Mutating a nanobody against urease subunit gamma

Target, urease subunit gamma: MELTPREKDKLLLFTAALVAERRLARGLKLNYPESVALISAFIMEGARDGKSVASLMEEGRHVLTREQVMEGVPEMIPDIQVEATFPDGSKLVTVHNPII

Starting nanobody, numbered sequentially along the chain: QVQLQESGGGLVQPGGSLRLSCAASGRSSILYVDGWFRQAPGKGREFVASIGNLLGSTDYTDSVKGRFTISRDNAKNTMYLQMNNLKPEDTATYYCARGDGGRIATLPEGYDHWGQGTQVTVSS

Modelled complex:
Amino acid sequence: MELTPREKDKLLLFTAALVAERRLARGLKLNYPESVALISAFIMEGARDGKSVASLMEEGRHVLTREQVMEGVPEMIPDIQVEATFPDGSKLVTVHNPII
Amino acid sequence: QVQLQESGGGLVQPGGSLRLSCAASGRSSILYVDGWFRQAPGKGREFVASIGNLLGSTDYTDSVKGRFTISRDNAKNTMYLQMNNLKPEDTATYYCARGDGGRIATLPEGYDHWGQGTQVTVSS
């Protein structure tokens, strides 16, 4: 057996985030799932890079702007909560109002 | 602001290889795209390749697919363009650029910061 269910969920998230990154580069506005995936991937990558929870909570609010997403998307995402792996262990990161 | 500096250009024979580097300094936004453009005399800037900063998604113009490879070294804040099997039509000034990821990466207007350019000449 190659992957656990949790590992499969993370691969799906990163795949969706990769698609979102490419769609932004094509000049397209992101929908709700794309926006959540991209911000979540930022949090997970930042945790592996050793950024603090506090840094990720603040920076996570500056990944996407209202102009980069479809109308209504910011209001659909009051917060994003991600279990992320830090060098010293797994921690829960919550970013409130991630699209200002 | 972001400053970009290209290096690695030069004169090469057809079929040869070069590796271009683009070193970035200064503060960048959280999400951005890096790109390479080229310009032959009397022509506009042509998209060559782009790479996203978060996940490394890439795009290439058709004429360079399979021959050029864009990459990033995040620790050095540097991107590269490996150019193989070079042809005379690849002769141009090559520019690196950085822009917001929500803009069209294949157009010069999608980029906010530009390097000064490096000359690549493929002798016929």

Nothing here was measured: the structures are predictions, and each ranking reflects a model's assessment of that variant's interface.

1. The first variant put isoleucine in place of Leu55, alanine in place of Gly102 and valine in place of Ile104. Leu55, in CDR2, lay against target Phe14, Ala17, Leu18, Glu21 and Ala41, while the two CDR3 residues only grazed the target. It ranked far lower than the start, with no reliable binding pose. Isoleucine branches nearer the backbone and may fit that patch poorly, though any of the three mutations could be responsible.

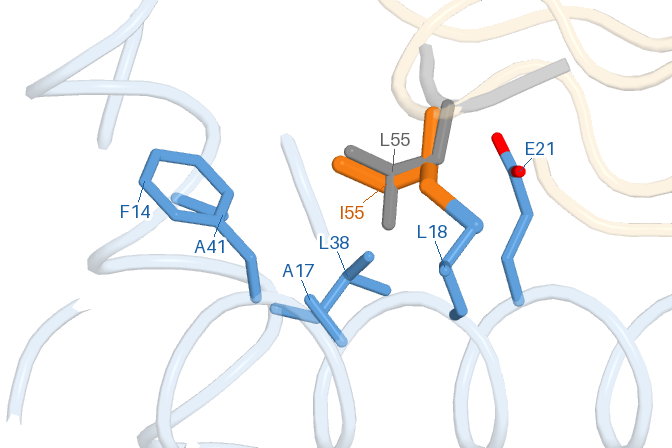
Isoleucine in place of Leu55 near Phe14, Ala17, Leu18 and Glu21, with the old side chain gray, the new one orange and target residues blue. Only one of the repeated predictions is pictured each time, with dashes for its possible hydrogen bonds; a bond that most other predictions lack is treated as absent in the text.

2. Phenylalanine went in place of Leu54, a CDR2 residue that touched target Leu38, Phe42 and Glu45 and made a backbone hydrogen bond to Glu21. The ranking was essentially unchanged, so the start remained the incumbent. The ring added target Ala41, and binder Leu31 settled against target Leu38 and Val63. This largely hydrophobic surface apparently had room for a ring without rewarding it.

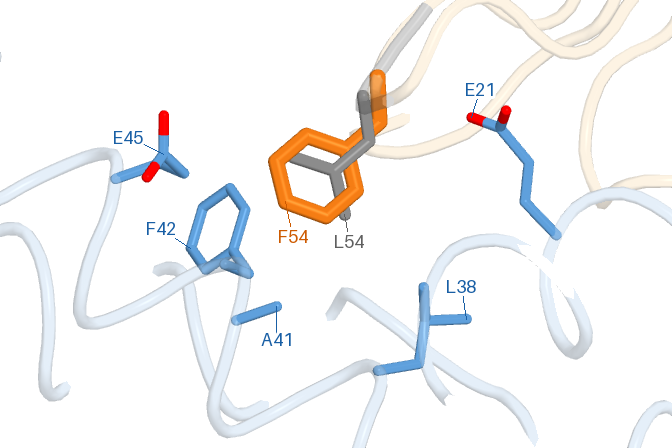
Phenylalanine in place of Leu54, with target Leu38, Ala41, Phe42 and Glu45.

3. Arginine was tried in place of Ser57 in CDR2, which hydrogen-bonded to target Glu21 and touched Leu18 and Arg22. This variant ranked far lower and could not be docked with confidence. Although the glutamate might seem to invite a positive charge, a long side chain here would probably be crowded and repelled by target Arg22.

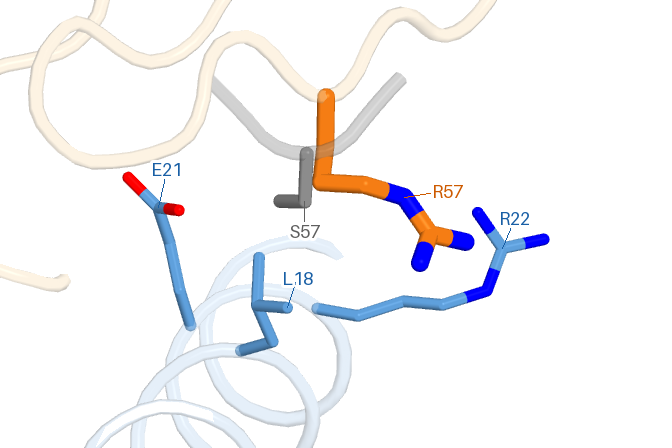
Arginine in place of Ser57, beside target Leu18, Glu21 and Arg22.

4. Isoleucine went in place of Leu31, a CDR1 residue that only brushed target Leu24, Leu38, Val63 and Leu64. The variant ranked far higher and became the incumbent. Ile31 rested steadily against Val63, in a target loop. The size and hydrophobicity were unchanged, so the gain plausibly came from shape, with the stiffer, beta-branched side chain seating better on the valine.

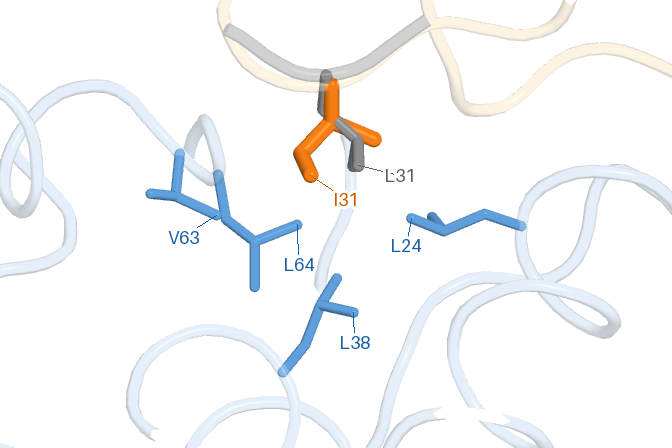
Isoleucine in place of Leu31, among target Leu24, Leu38, Val63 and Leu64.

5. On the Ile31 design, threonine was put in place of Gly52, which had only slight contact from CDR2 to target Glu21. It ranked lower. Thr52 touched and hydrogen-bonded to Glu21, but the backbone bonds from binder Gly56 and Ser57 to that glutamate disappeared. On its own, the new bond seems not to have repaid what it displaced.

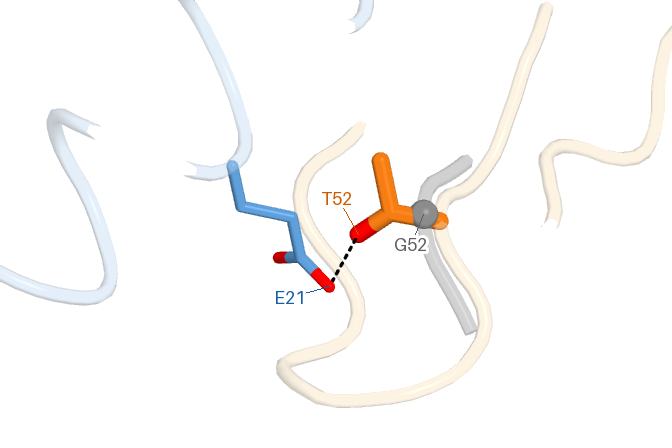
Threonine in place of Gly52, next to target Glu21.

6. This variant combined phenylalanine in place of Ile31, arginine in place of Leu55, asparagine in place of Asp59 and valine in place of Ile104. Ile31 sat on target Val63 and Leu55 on the helix face around Ala17 and Leu18; the other two were peripheral. The combination ranked far lower and yielded no dependable pose. Burying a charge at 55 is a likely culprit, but was not tested separately.

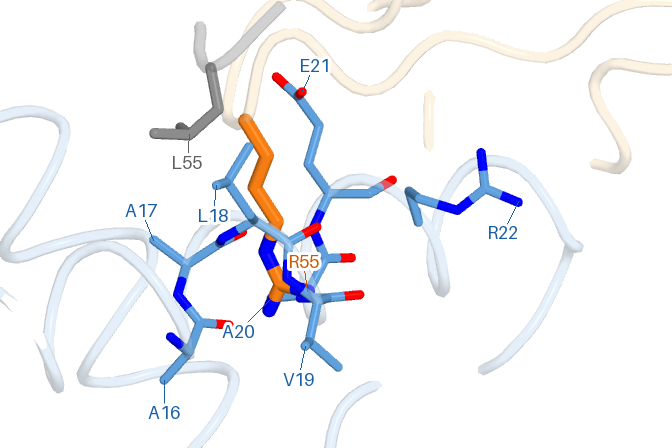
Arginine in place of Leu55, overlaid on the earlier pose beside target Ala16 through Arg22.

7. Phenylalanine in place of Leu54 was tried again, now alongside Ile31, where the leucine touched target Leu38 and Phe42. This time it ranked far lower. The ring added target Ala41 and Glu45 and kept the backbone bond to Glu21, so the contacts do not explain the drop. A mutation's effect evidently can depend on the rest of the binder.

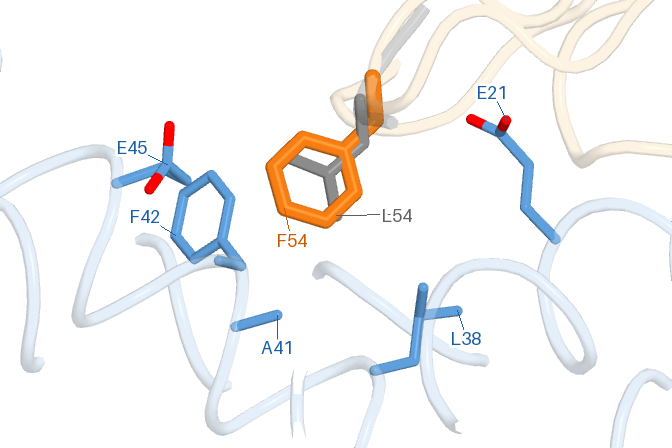
Phenylalanine in place of Leu54, facing target Leu38, Ala41, Phe42 and Glu45.

8. Lysine went in place of Ser57, which still bonded to target Glu21 and leaned on Arg22. The result ranked far below the incumbent, without a credible pose. Together with the arginine variant, this suggests that a long, positive side chain does not suit the spot beside target Arg22.

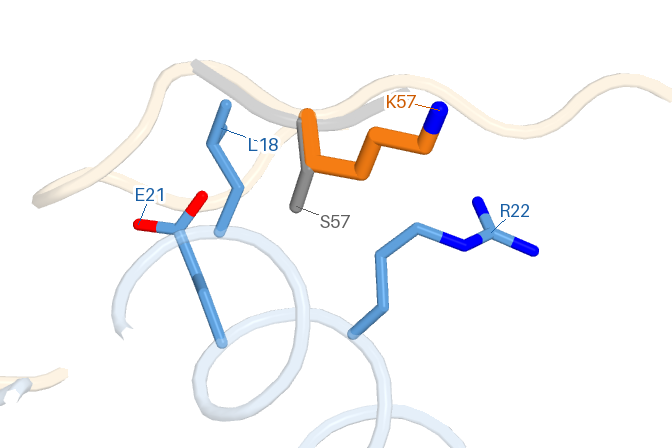
Lysine in place of Ser57, overlaid on the earlier pose near target Leu18, Glu21 and Arg22.

9. Four mutations came together: valine in place of Leu54, lysine in place of Gly56, tyrosine in place of Asp59 and glycine in place of Arg103. Leu54 covered target Leu38 and Phe42, Gly56 bonded to Glu21 through its backbone, and the others scarcely reached the target. The variant ranked far lower, and its placement was uncertain. Valine may be too short to cover the hydrophobic patch, though its effect was not isolated.

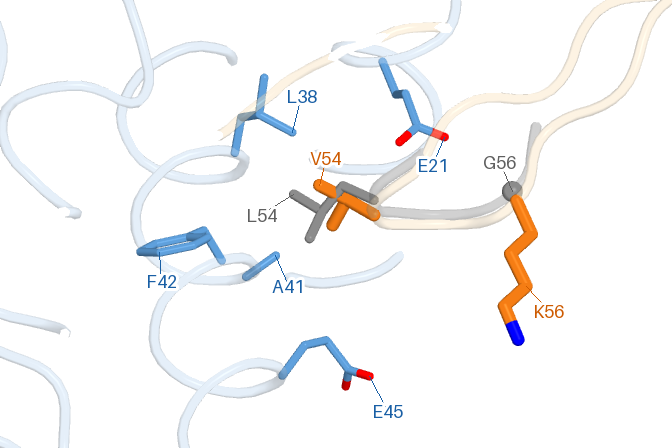
Valine in place of Leu54 and lysine in place of Gly56, with target Glu21, Leu38 and Phe42.

10. Next came phenylalanine in place of Tyr32, threonine in place of Gly52 and phenylalanine in place of Leu54. Tyr32 in CDR1 had no consistent target contact, Gly52 grazed target Glu21, and Leu54 lay on Leu38 and Phe42. The set ranked lower. Phe32 stayed clear of the target and Phe54 spread onto Ala41 and Glu45. Thr52 bonded to Glu21, but binder Gly56 and Ser57 lost all their bonds to it, probably an unfavorable trade.

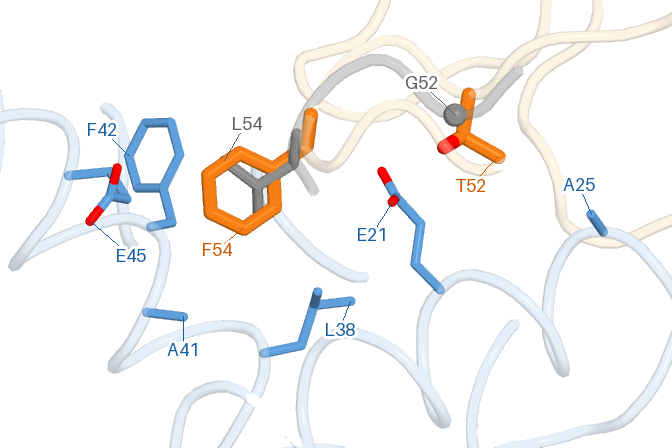
Phenylalanine in place of Leu54 and threonine in place of Gly52, near target Glu21, Leu38 and Phe42.

11. Tyrosine was put in place of Asn53, a CDR2 residue in faint contact with target Glu21. It ranked far lower, and no convincing pose emerged. So little contact does not account for the loss; perhaps the asparagine helps shape the loop, or the ring had no room.

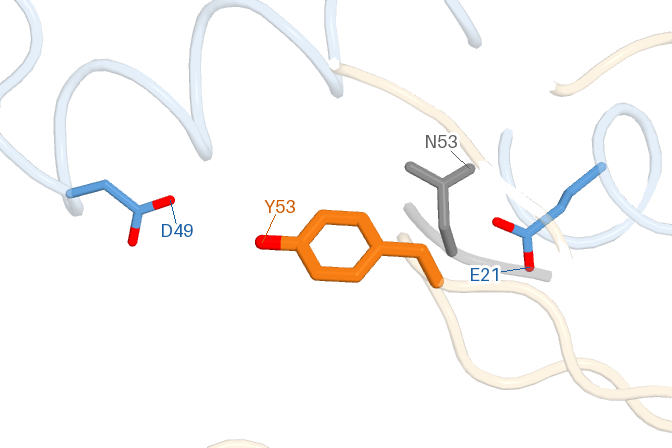
Tyrosine in place of Asn53, with target Glu21 and Asp49.

12. Threonine in place of Gly52 and phenylalanine in place of Leu54, at the same target Glu21 and Leu38/Phe42 sites, were joined by leucine in place of Gly101, a CDR3 residue that just brushed target Gln68. This variant ranked higher, and all three mutations entered the incumbent. Leu101 packed against target Leu24 and Ala25 and made a backbone hydrogen bond to Gln68, while binder Gly102 paired with the backbone of Leu24. Thr52 bonded to Glu21 and Phe54 covered its wider patch, although positions 54, 56 and 57 lost backbone bonds to Glu21. Comparison with variant 10 points to the new CDR3 anchor as the likely benefit, but that variant also differed at position 32.

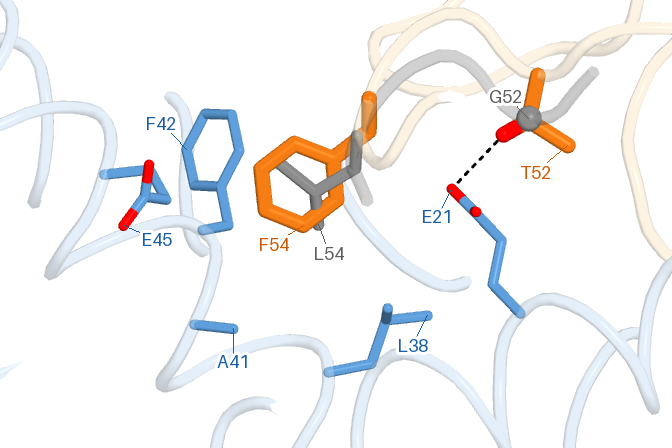
Phenylalanine in place of Leu54 and threonine in place of Gly52, with target Glu21, Leu38, Ala41, Phe42 and Glu45.

13. Histidine went in place of Thr52, methionine in place of Phe54 and histidine in place of Gly102. The old residues respectively bonded to target Glu21, covered the Leu38/Phe42 patch and paired with the Leu24 backbone. The ranking was far lower, with no trustworthy pose. Either histidine could have crowded a close polar contact.

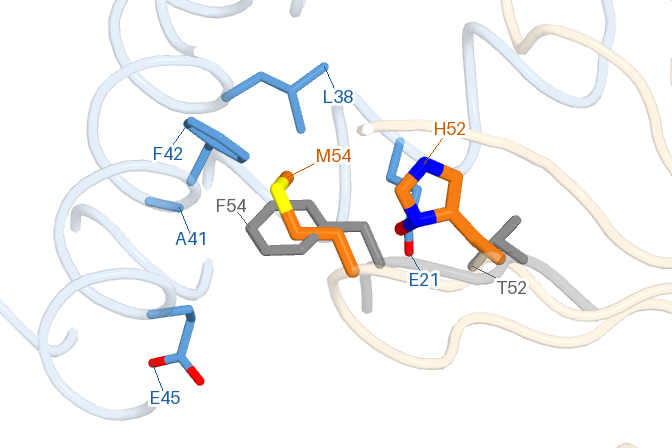
Methionine in place of Phe54 and histidine in place of Thr52, near target Glu21, Leu38 and Phe42.

14. This variant carried phenylalanine in place of Ile31, valine in place of Leu55 and tyrosine in place of Leu101. These had touched target Val63, the Ala17/Leu18 face and Leu24/Ala25, respectively. It too ranked far lower and lacked a settled pose. Three hydrophobic contacts were resized at once, which suggests that shape matters here without showing which mutation hurt.

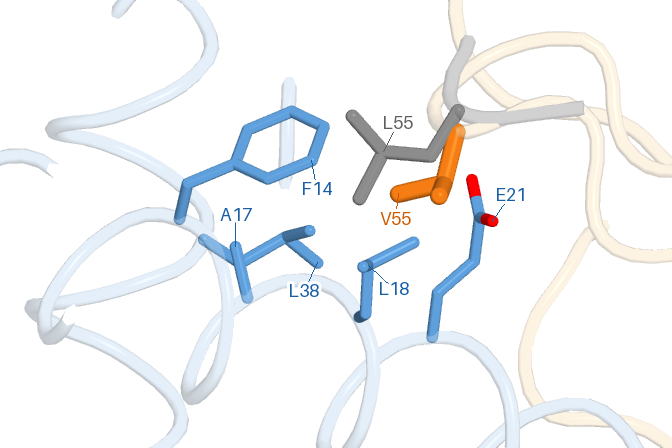
Valine in place of Leu55, overlaid on the earlier pose by target Phe14, Ala17, Leu18 and Glu21.

15. Tryptophan in place of Phe54 came with aspartate in place of Thr58 and threonine in place of Arg103. Phe54 lay on the target's Leu38/Phe42 patch, Thr58 made a backbone bond to Arg22, and Arg103 was marginal. The trio ranked far lower, leaving the pose unresolved. Tryptophan may overfill the patch, though the other mutations cannot be cleared.

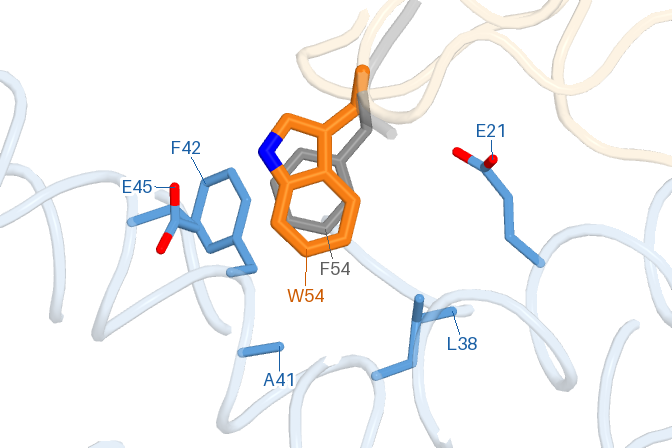
Tryptophan in place of Phe54, with target Leu38, Ala41, Phe42 and Glu45.

16. Within CDR2, serine went in place of Phe54, and arginine in place of both Gly56 and Ser57. Phe54 supplied hydrophobic packing, Gly56 grazed target Glu21, and Ser57 bonded to it beside Arg22. This ranked far lower, again with no reliable pose. Arg57 had already been costly alone, and serine presumably left the hydrophobic patch uncovered.

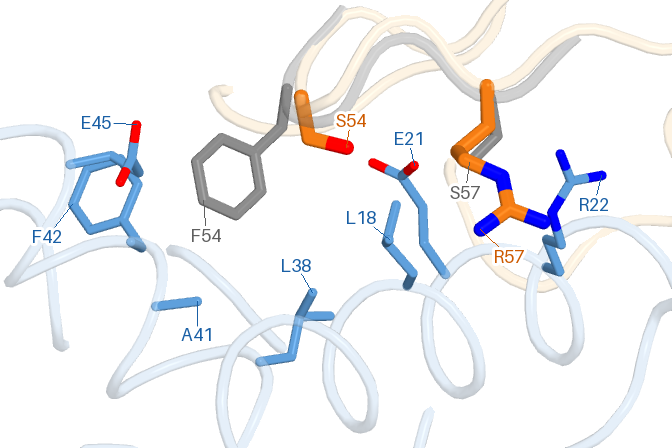
Serine in place of Phe54 and arginine in place of Ser57, overlaid on the earlier pose near target Glu21, Arg22 and Phe42.

17. Leucine went in place of Ile30, with alanine in place of both Ser57 and Gly102. Ile30 in CDR1 touched target Phe42, Glu59, His62 and Val63, while Ser57 bonded to Glu21 and Gly102 to the Leu24 backbone. The variant ranked far lower. Leu30 lost Val63, and both alanines lost those hydrogen bonds. New contacts from binder Asp100 to target Gln68 and binder Ile104 to target Arg26 apparently did not compensate.

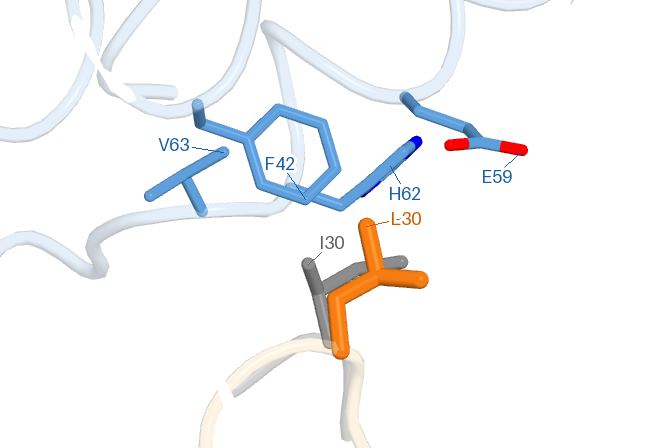
Leucine in place of Ile30, among target Phe42, Glu59, His62 and Val63.

18. This variant put lysine in place of Gly56, asparagine in place of Ser57, proline in place of Ile104 and alanine in place of Pro108. Ser57 bonded to target Glu21 and touched Arg22, Gly56 and Ile104 made glancing contacts, and Pro108 made no steady one. It ranked higher and became the incumbent. Asn57 kept serine's contacts and added a hydrogen bond to the target's Leu18 backbone, while Pro104 packed against Arg26 and Gly27. Lys56 and Ala108 contributed little or no contact. The amide's extra reach and proline's rigidity are both plausible reasons, but neither was tested alone.

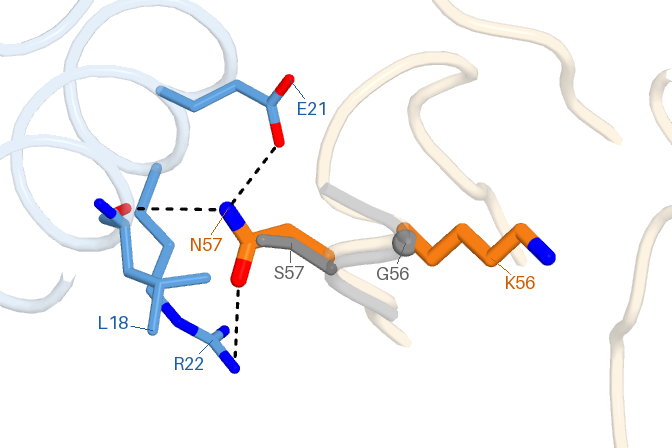
Asparagine in place of Ser57 and lysine in place of Gly56, with target Leu18, Glu21 and Arg22.

Variant 18 was the best overall, ranking far higher than the start with a confidently predicted interface. It carried Ile31, Thr52, Phe54, Lys56, Asn57, Leu101, Pro104 and Ala108.

Final sequence: QVQLQESGGGLVQPGGSLRLSCAASGRSSIIYVDGWFRQAPGKGREFVASITNFLKNTDYTDSVKGRFTISRDNAKNTMYLQMNNLKPEDTATYYCARGDLGRPATLAEGYDHWGQGTQVTVSS

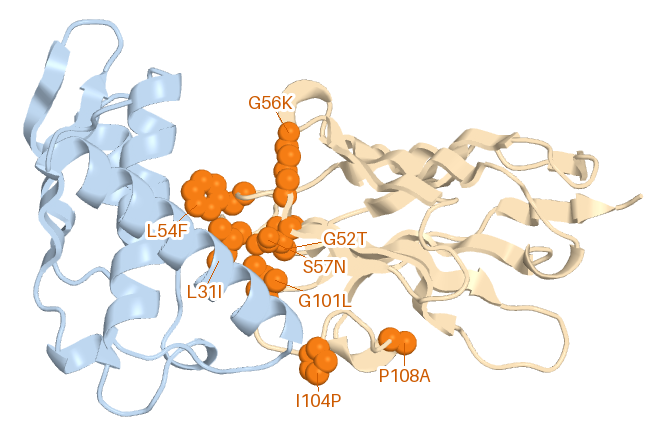
The final complex, with the target pale blue, the binder pale orange and side chains that differ from the start as orange spheres.

For this target, the predictions favor closely fitted hydrophobic side chains around a polar center at Glu21. In CDR1, that means isoleucines at 30 and 31 against target Val63. In CDR2, they favor Leu55 on target Ala17 and Leu18, and leucine or phenylalanine at 54 on Leu38 and Phe42. Position 57 suits a small, neutral hydrogen-bond donor for Glu21. Thr52 and Phe54 came out ahead only in company with Leu101.

In CDR3, the favored arrangement has Leu101 on target Leu24 and Ala25, Pro104 on Arg26 and Gly27, and Gly102 and Ala105 bonding to the target's backbone. The clearest things to avoid are arginine or lysine at 57 and tyrosine at 53. Replacing Leu55 or Gly102, or putting phenylalanine at 31, also looks risky, though those mutations were only seen in combinations.